Substitutions in a nanobody designed against an Acinetobacter antitoxin protein

The target was the antitoxin Xre-like helix-turn-helix domain-containing protein of Acinetobacter: MNTSSEQTLNNKTILAKAFFNASEQLNLSQTQLAVILGISEPAINKLRSECQIDPLSQQGERALSVIRLFKSLYDLSGGDRDWIQQFLKTKNQVTRGIPLKQIETAHGLVTVLQFVESSIQR

The starting binder was a nanobody of 122 residues: QWQLVESGGGLVQAGGSLRLSCTASGFTLSGRTVGWYRQTAGNEREWVAFINHTGLTLYADSVKGRFTISRDNAKNTVYLQMNSLKPEDTAVYYCATSVRRRDDFGPGEKYWGQGTPVTVSS

Modelled complex:
């Protein structure tokens, strides 16, 4: 029981740390994080200070997708931050939108993630 | 002793074409992301195009459909084919590459060429 509870707490902390690190590396603003997770800016502050995101929650699912997105973009770019920023800001003909805007919805985040992950396979 | 050398710049009439080359010495471009940038006097360098290690390309909106970035790893060279040139394309063109930081997902160091001037007359 205690081991299961400690693992659950550790997983929430691991997810929060990974999400906020990925968000910083993607240069996402507080306002953008709120929209992407579908919560208020004060709620973002609470997640940051508590360092807890529930992996089984809707917010956690979106947070995991953002982490995957960052790691995939880092691989595609060879670590080039300018490349990552230009990818996010430039209209993409395959995803049919601007990725930075598209990731603000659950569907758009999946669409962009699928494109990026498929590009690594090549 | 890492060097990037741009070539192929010159004077061309509006509507014309030029092909720029970026050749590396002292290291290989294979496995790296390479970008083209341009700069006019008194302004910041403007991103133009990227190509990553798998051949995935990105273009600035101002050049989409007119410019094509490509790579020839056997020649350790990246090209920028510039078609339908306009006077506003007049600039010094630079290529650059980033060296990936493996252990912390940090930004890579950027290596720049010396630039090749392009003038498009009206």

The site lay mainly between target Phe70 and Phe87, on helices joined by a loop of Gly78, Gly79 and Asp80. The nanobody's second binding loop, CDR2, covered target Leu76 and Trp83, while CDR3 ran past target Tyr74 to the acidic Asp80 and Asp82. Numbering is sequential along each chain and follows no antibody scheme. All structures and effects on binding were computed by a prediction model, not measured.

The first design changed proline 107 to leucine in CDR3, where the proline rested against target Arg81. Predicted binding was unchanged, and proline was kept. Leucine also reached target Tyr74 and Gly79, but losses nearby, including the salt bridge from binder Arg100 to target Asp75, may have offset the gain.

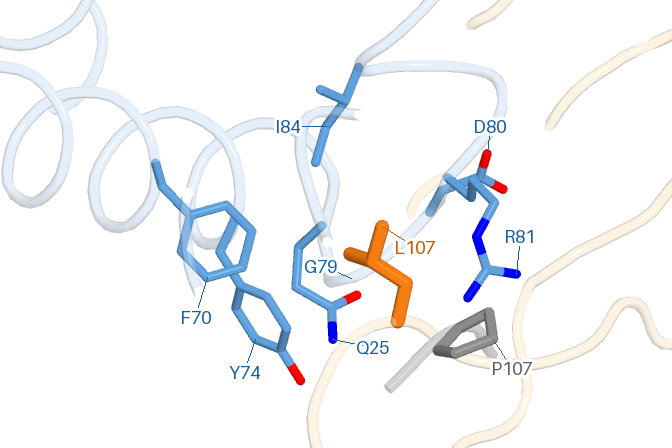
Proline 107 (gray) to leucine (orange), with target residues including Tyr74, Gly79 and Arg81 in blue. Only one of the repeated predictions is pictured each time, with dashes for its possible hydrogen bonds; the text follows the consensus of the predictions, so the two can differ.

In the same loop, phenylalanine 105, which lay against target Phe70 and Tyr74, was changed to isoleucine. The substitution was predicted to be neutral and was not retained. Isoleucine touched target Tyr74, Gly79 and Arg81, apparently trading one set of contacts for a comparable one.

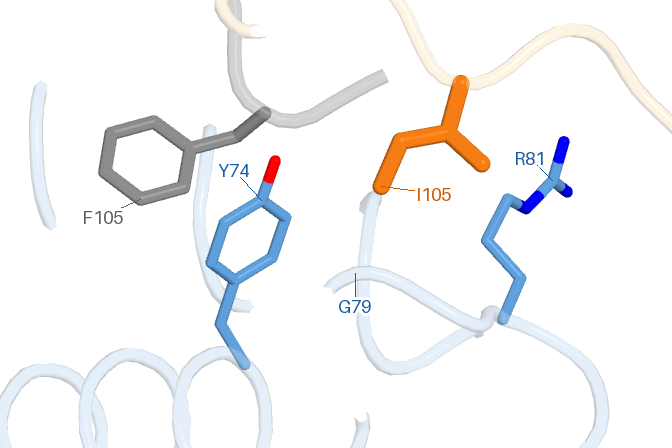
Phenylalanine 105 to isoleucine near target Tyr74, Gly79 and Arg81, with the old binder laid onto the new pose.

Changing phenylalanine 50 to valine replaced a CDR2 ring that contacted target Asp82, Trp83 and Gln86. Predicted affinity decreased sharply, so phenylalanine stayed. The model could not place this binder reliably, leaving its contacts unknown, but valine was probably too short to fill the ring's space.

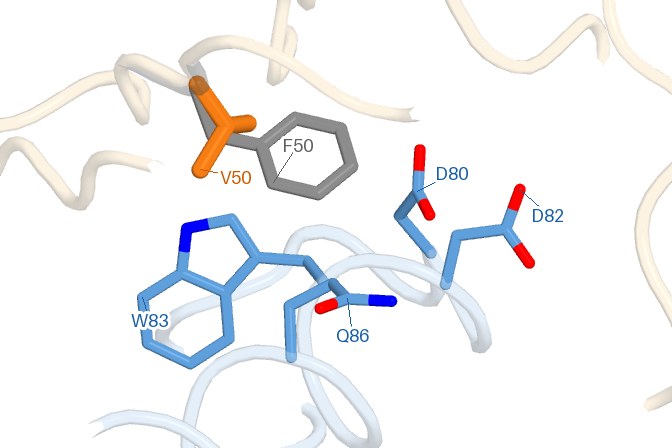
Phenylalanine 50 to valine near target Asp82, Trp83 and Gln86, with the variant laid onto the earlier pose.

Next came glycine 108 to alanine, at a CDR3 position joined to target Gly79 by a hydrogen bond between backbones. Predicted binding was improved, and this design became the parent sequence, the basis for further substitutions. Alanine preserved the bond and added packing against Gly79. Its methyl group probably fitted because a glycine, lacking a side chain, allows close approach.

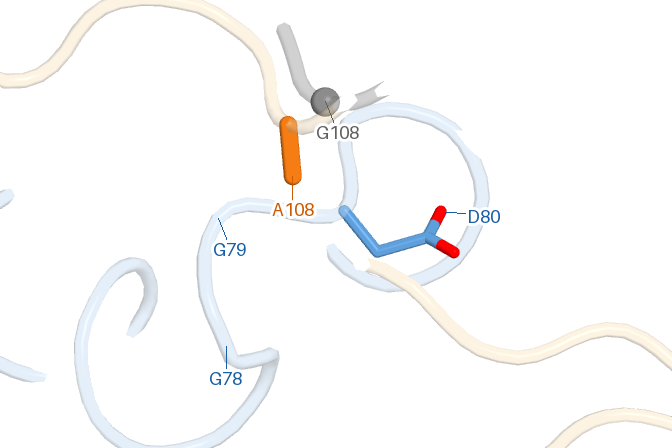
Glycine 108 to alanine beside target Gly78, Gly79 and Asp80.

In this parent sequence, CDR3 arginine 100 leaned on target Tyr74 and Gly78. Changing it to glutamate was predicted to weaken binding, and arginine was retained. Glutamate found no stable partner, although binder Arg101 now met target Tyr74 and Asp75. A shorter, negative side chain was probably ill suited to this acidic neighborhood.

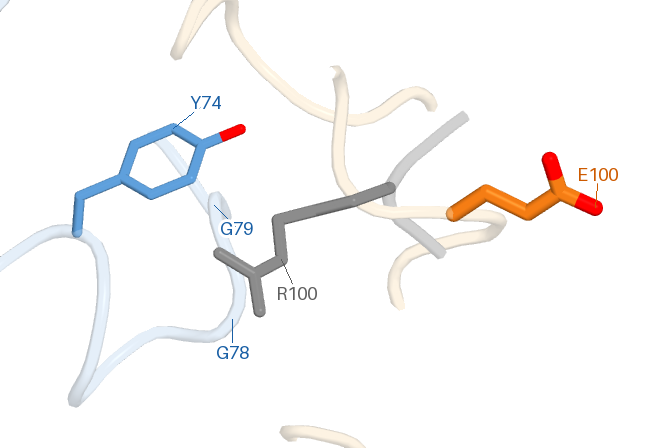
Arginine 100 to glutamate near target Tyr74, Gly78 and Gly79.

Another design took binder phenylalanine 105 to glutamate. The ring now touched target Phe70, Lys71 and Tyr74, and its backbone hydrogen bonded to target Gln25. Predicted affinity stayed about level, and the parent sequence stood. Glutamate kept these partners and formed a salt bridge with Lys71, which may have compensated for the lost ring.

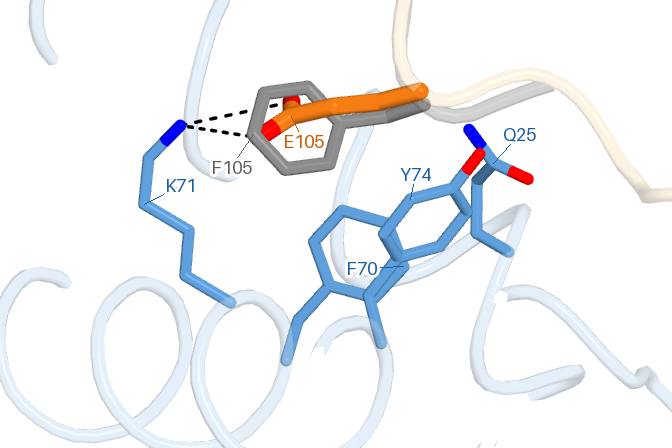
Phenylalanine 105 to glutamate among target Gln25, Phe70, Lys71 and Tyr74.

Changing the same phenylalanine 105 to leucine put an aliphatic group against that patch. This was predicted to be neutral and was not carried forward. Leucine reproduced the phenylalanine's contacts, suggesting that an aromatic ring was dispensable here.

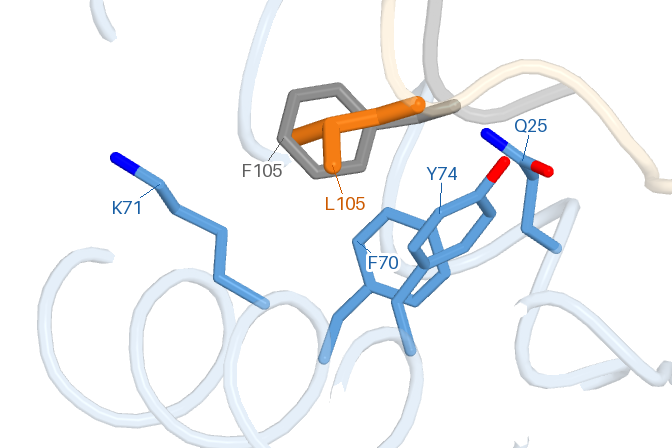
Phenylalanine 105 to leucine among target Gln25, Phe70, Lys71 and Tyr74.

In CDR2, histidine 53, which only grazed target Asp75 and Leu76, was changed to asparagine. By the model, this design was about as likely to bind as the parent sequence, which was kept. Asparagine merely brushed Leu76, so one marginal contact seemed to have replaced another.

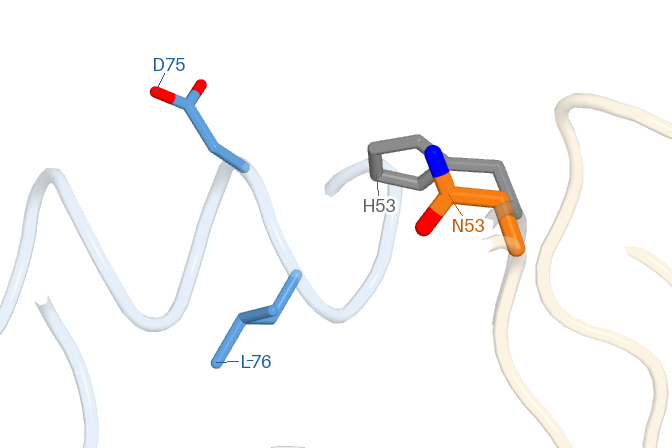
Histidine 53 to asparagine near target Asp75 and Leu76.

Serine 98 to asparagine altered a CDR3 residue that sat against target Asp80 and hydrogen bonded to it. Predicted binding was greatly reduced, and serine remained. Asparagine still touched Asp80 but bonded instead to the backbone of target Ser77, while binder Arg100 lost its packing on target Tyr74 and Gly78. The larger side chain may have displaced the binder loop.

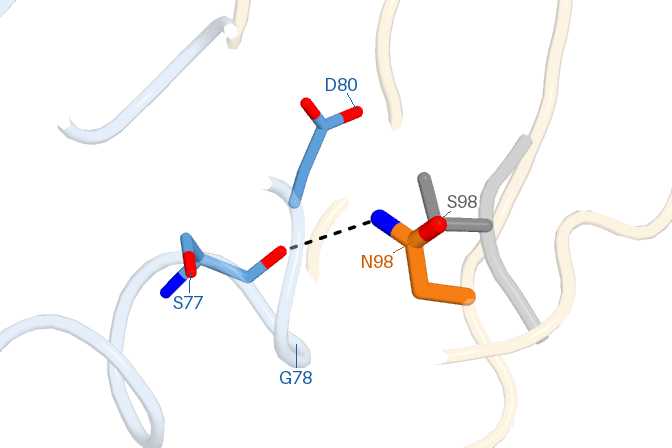
Serine 98 to asparagine beside target Ser77, Gly78 and Asp80.

Leucine 58 of CDR2, nestled against target Trp83 and Phe87, was then changed to arginine. The substitution was predicted to be strongly deleterious and was dropped. Arginine kept both contacts and even added a hydrogen bond to the backbone of target Gln86, so contacts alone did not explain the result. Partly burying a charge against aromatic rings may have been costly.

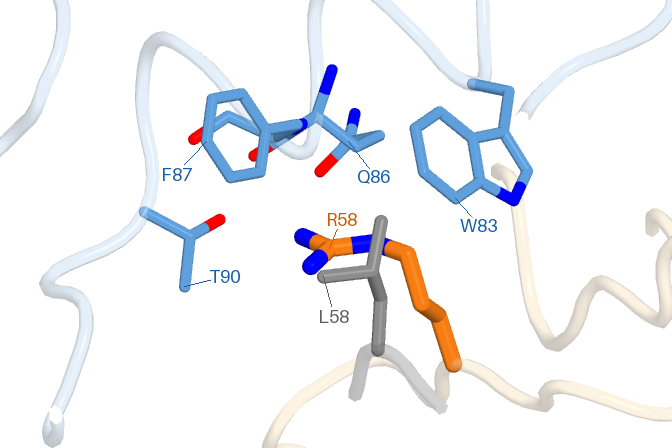
Leucine 58 to arginine near target Trp83, Gln86, Phe87 and Thr90.

Changing binder serine 98 to arginine put a positive charge in place of the hydroxyl that faced target Asp80. Predicted affinity decreased steeply, leaving the parent sequence in place. Arginine formed salt bridges with target Asp80 and Asp82, but binder Tyr37 lost its hydrogen bond to Asp82, and binder Phe50 and Arg100 each lost some packing. Crowding probably outweighed the matching charges.

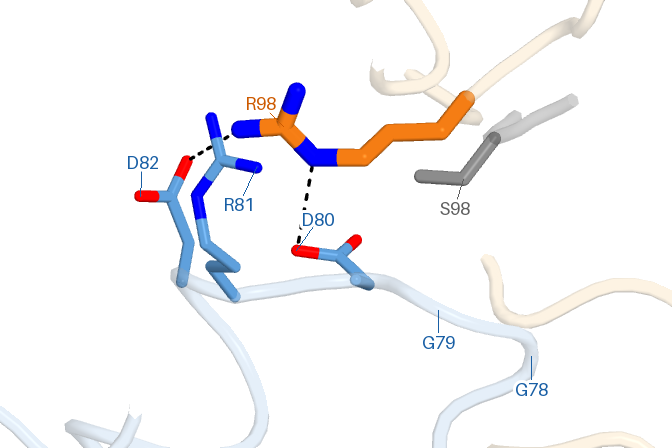
Serine 98 to arginine beside target residues Gly78 through Asp82.

Binder phenylalanine 105 to glutamine exchanged the ring on target Phe70, Lys71 and Tyr74 for an uncharged amide. By the model, the design was less likely to bind, and it was set aside. Glutamine made no lasting contact with the target, perhaps because it offered neither the hydrophobic surface of leucine and isoleucine nor the charge of glutamate.

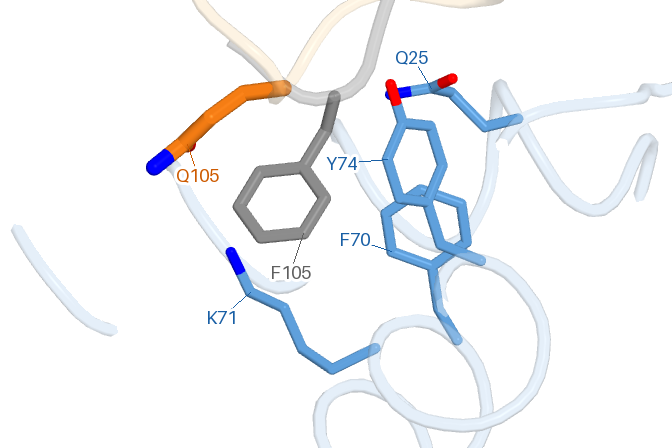
Phenylalanine 105 to glutamine near target Gln25, Phe70, Lys71 and Tyr74.

Histidine 53 to tyrosine enlarged the CDR2 residue that skimmed target Asp75 and Leu76. This was predicted to strengthen binding, and Tyr53 joined Ala108 in the parent sequence. Tyrosine packed against both target residues and hydrogen bonded to Asp75. Its longer side chain apparently spanned a gap that histidine and asparagine could not.

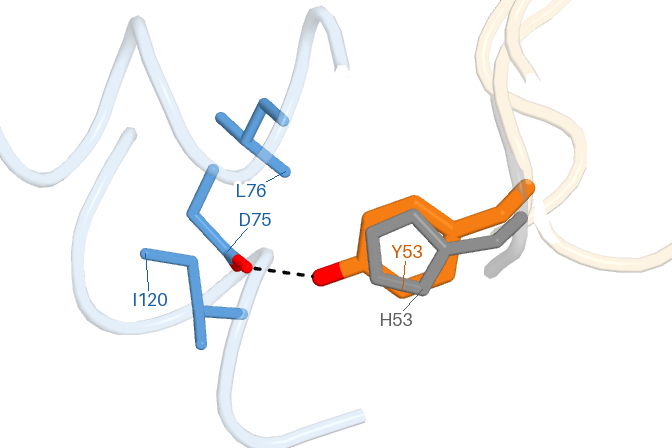
Histidine 53 to tyrosine near target Asp75, Leu76 and Ile120.

Further along CDR2, leucine 56, in contact with target Trp83, was changed to methionine. Predicted affinity increased, and Met56 entered the parent sequence. Methionine held Trp83 and also reached target Phe115, while binder Thr54 gained contact with target Gln121. A longer, flexible, nonpolar side chain probably covered this aromatic surface more fully.

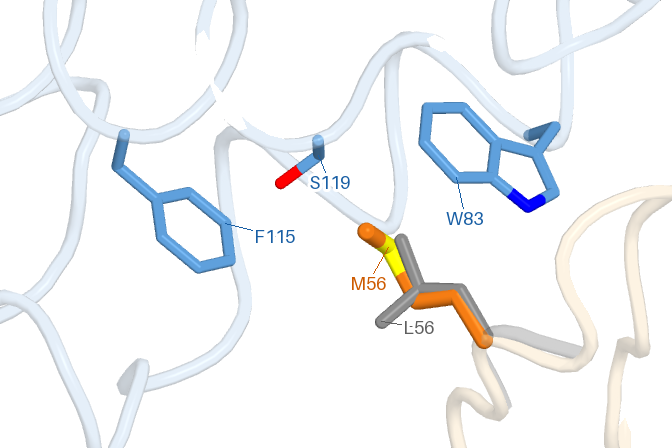
Leucine 56 to methionine near target Trp83, Phe115 and Ser119.

Binder serine 98 to isoleucine replaced the hydrogen bonding partner of target Asp80 with a branched hydrocarbon. Predicted binding was reduced, so serine was kept. Isoleucine touched Asp80 without bonding to it, and the backbone bonds from binder Gly106 and Ala108 to target Tyr74 and Gly79 disappeared, suggesting that the added bulk had shifted CDR3.

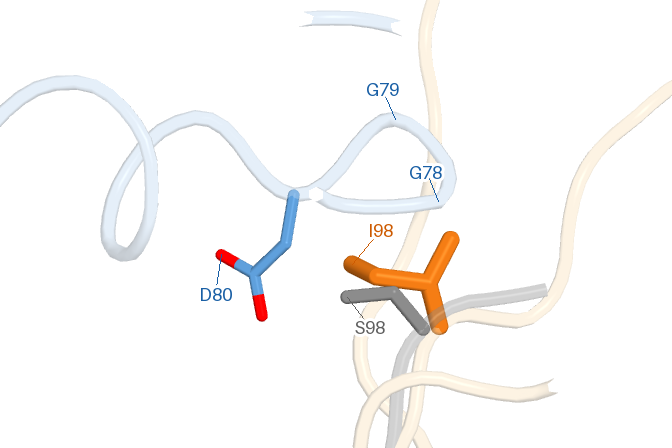
Serine 98 to isoleucine beside target Gly78, Gly79 and Asp80.

Changing the same serine 98 to tryptophan introduced an indole ring at the contact with target Asp80. The substitution was predicted to weaken binding severely and was discarded. No dependable model of the complex emerged; most likely there was no room for the ring.

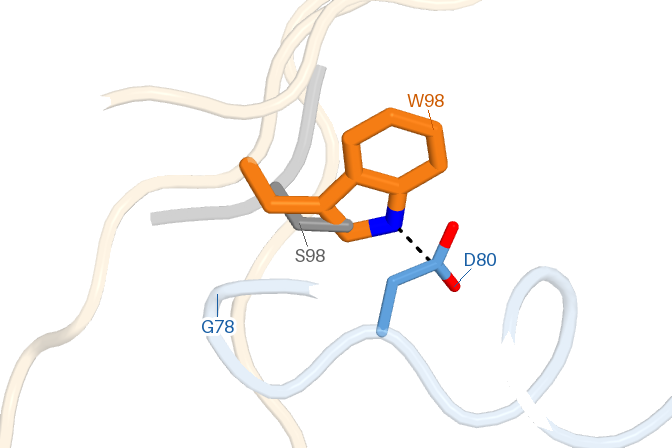
Serine 98 to tryptophan near target Gly78 and Asp80.

The best design combined histidine 53 to tyrosine, leucine 56 to methionine and glycine 108 to alanine. Its interface was modelled with confidence, and its predicted binding was greatly improved over the start. Its sequence was: QWQLVESGGGLVQAGGSLRLSCTASGFTLSGRTVGWYRQTAGNEREWVAFINYTGMTLYADSVKGRFTISRDNAKNTVYLQMNSLKPEDTAVYYCATSVRRRDDFGPAEKYWGQGTPVTVSS

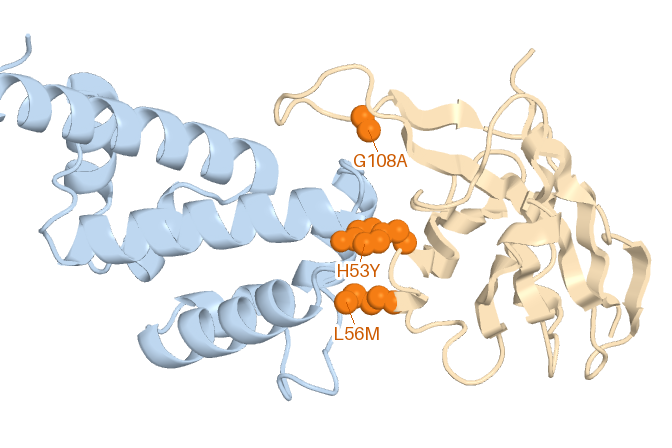
The final complex, with the target pale blue, the binder pale orange and the substituted side chains as orange spheres.

The predictions favored a binder that covered target Trp83 and its neighbors with nonpolar side chains: a ring at binder position 50, a long flexible chain at 56 and leucine at 58. They also favored tyrosine at 53 to reach target Asp75 and Leu76. Against the target's short loop, the preferred binder residues were a small hydrogen bonding serine at 98, arginine at 100 and alanine at 108. Binder position 105 tolerated hydrophobic residues or glutamate, and 107 tolerated leucine. The changes to avoid in the binder, by the model, were enlarging Ser98, shrinking Phe50, a positive charge at 58, a negative charge at 100 and glutamine at 105.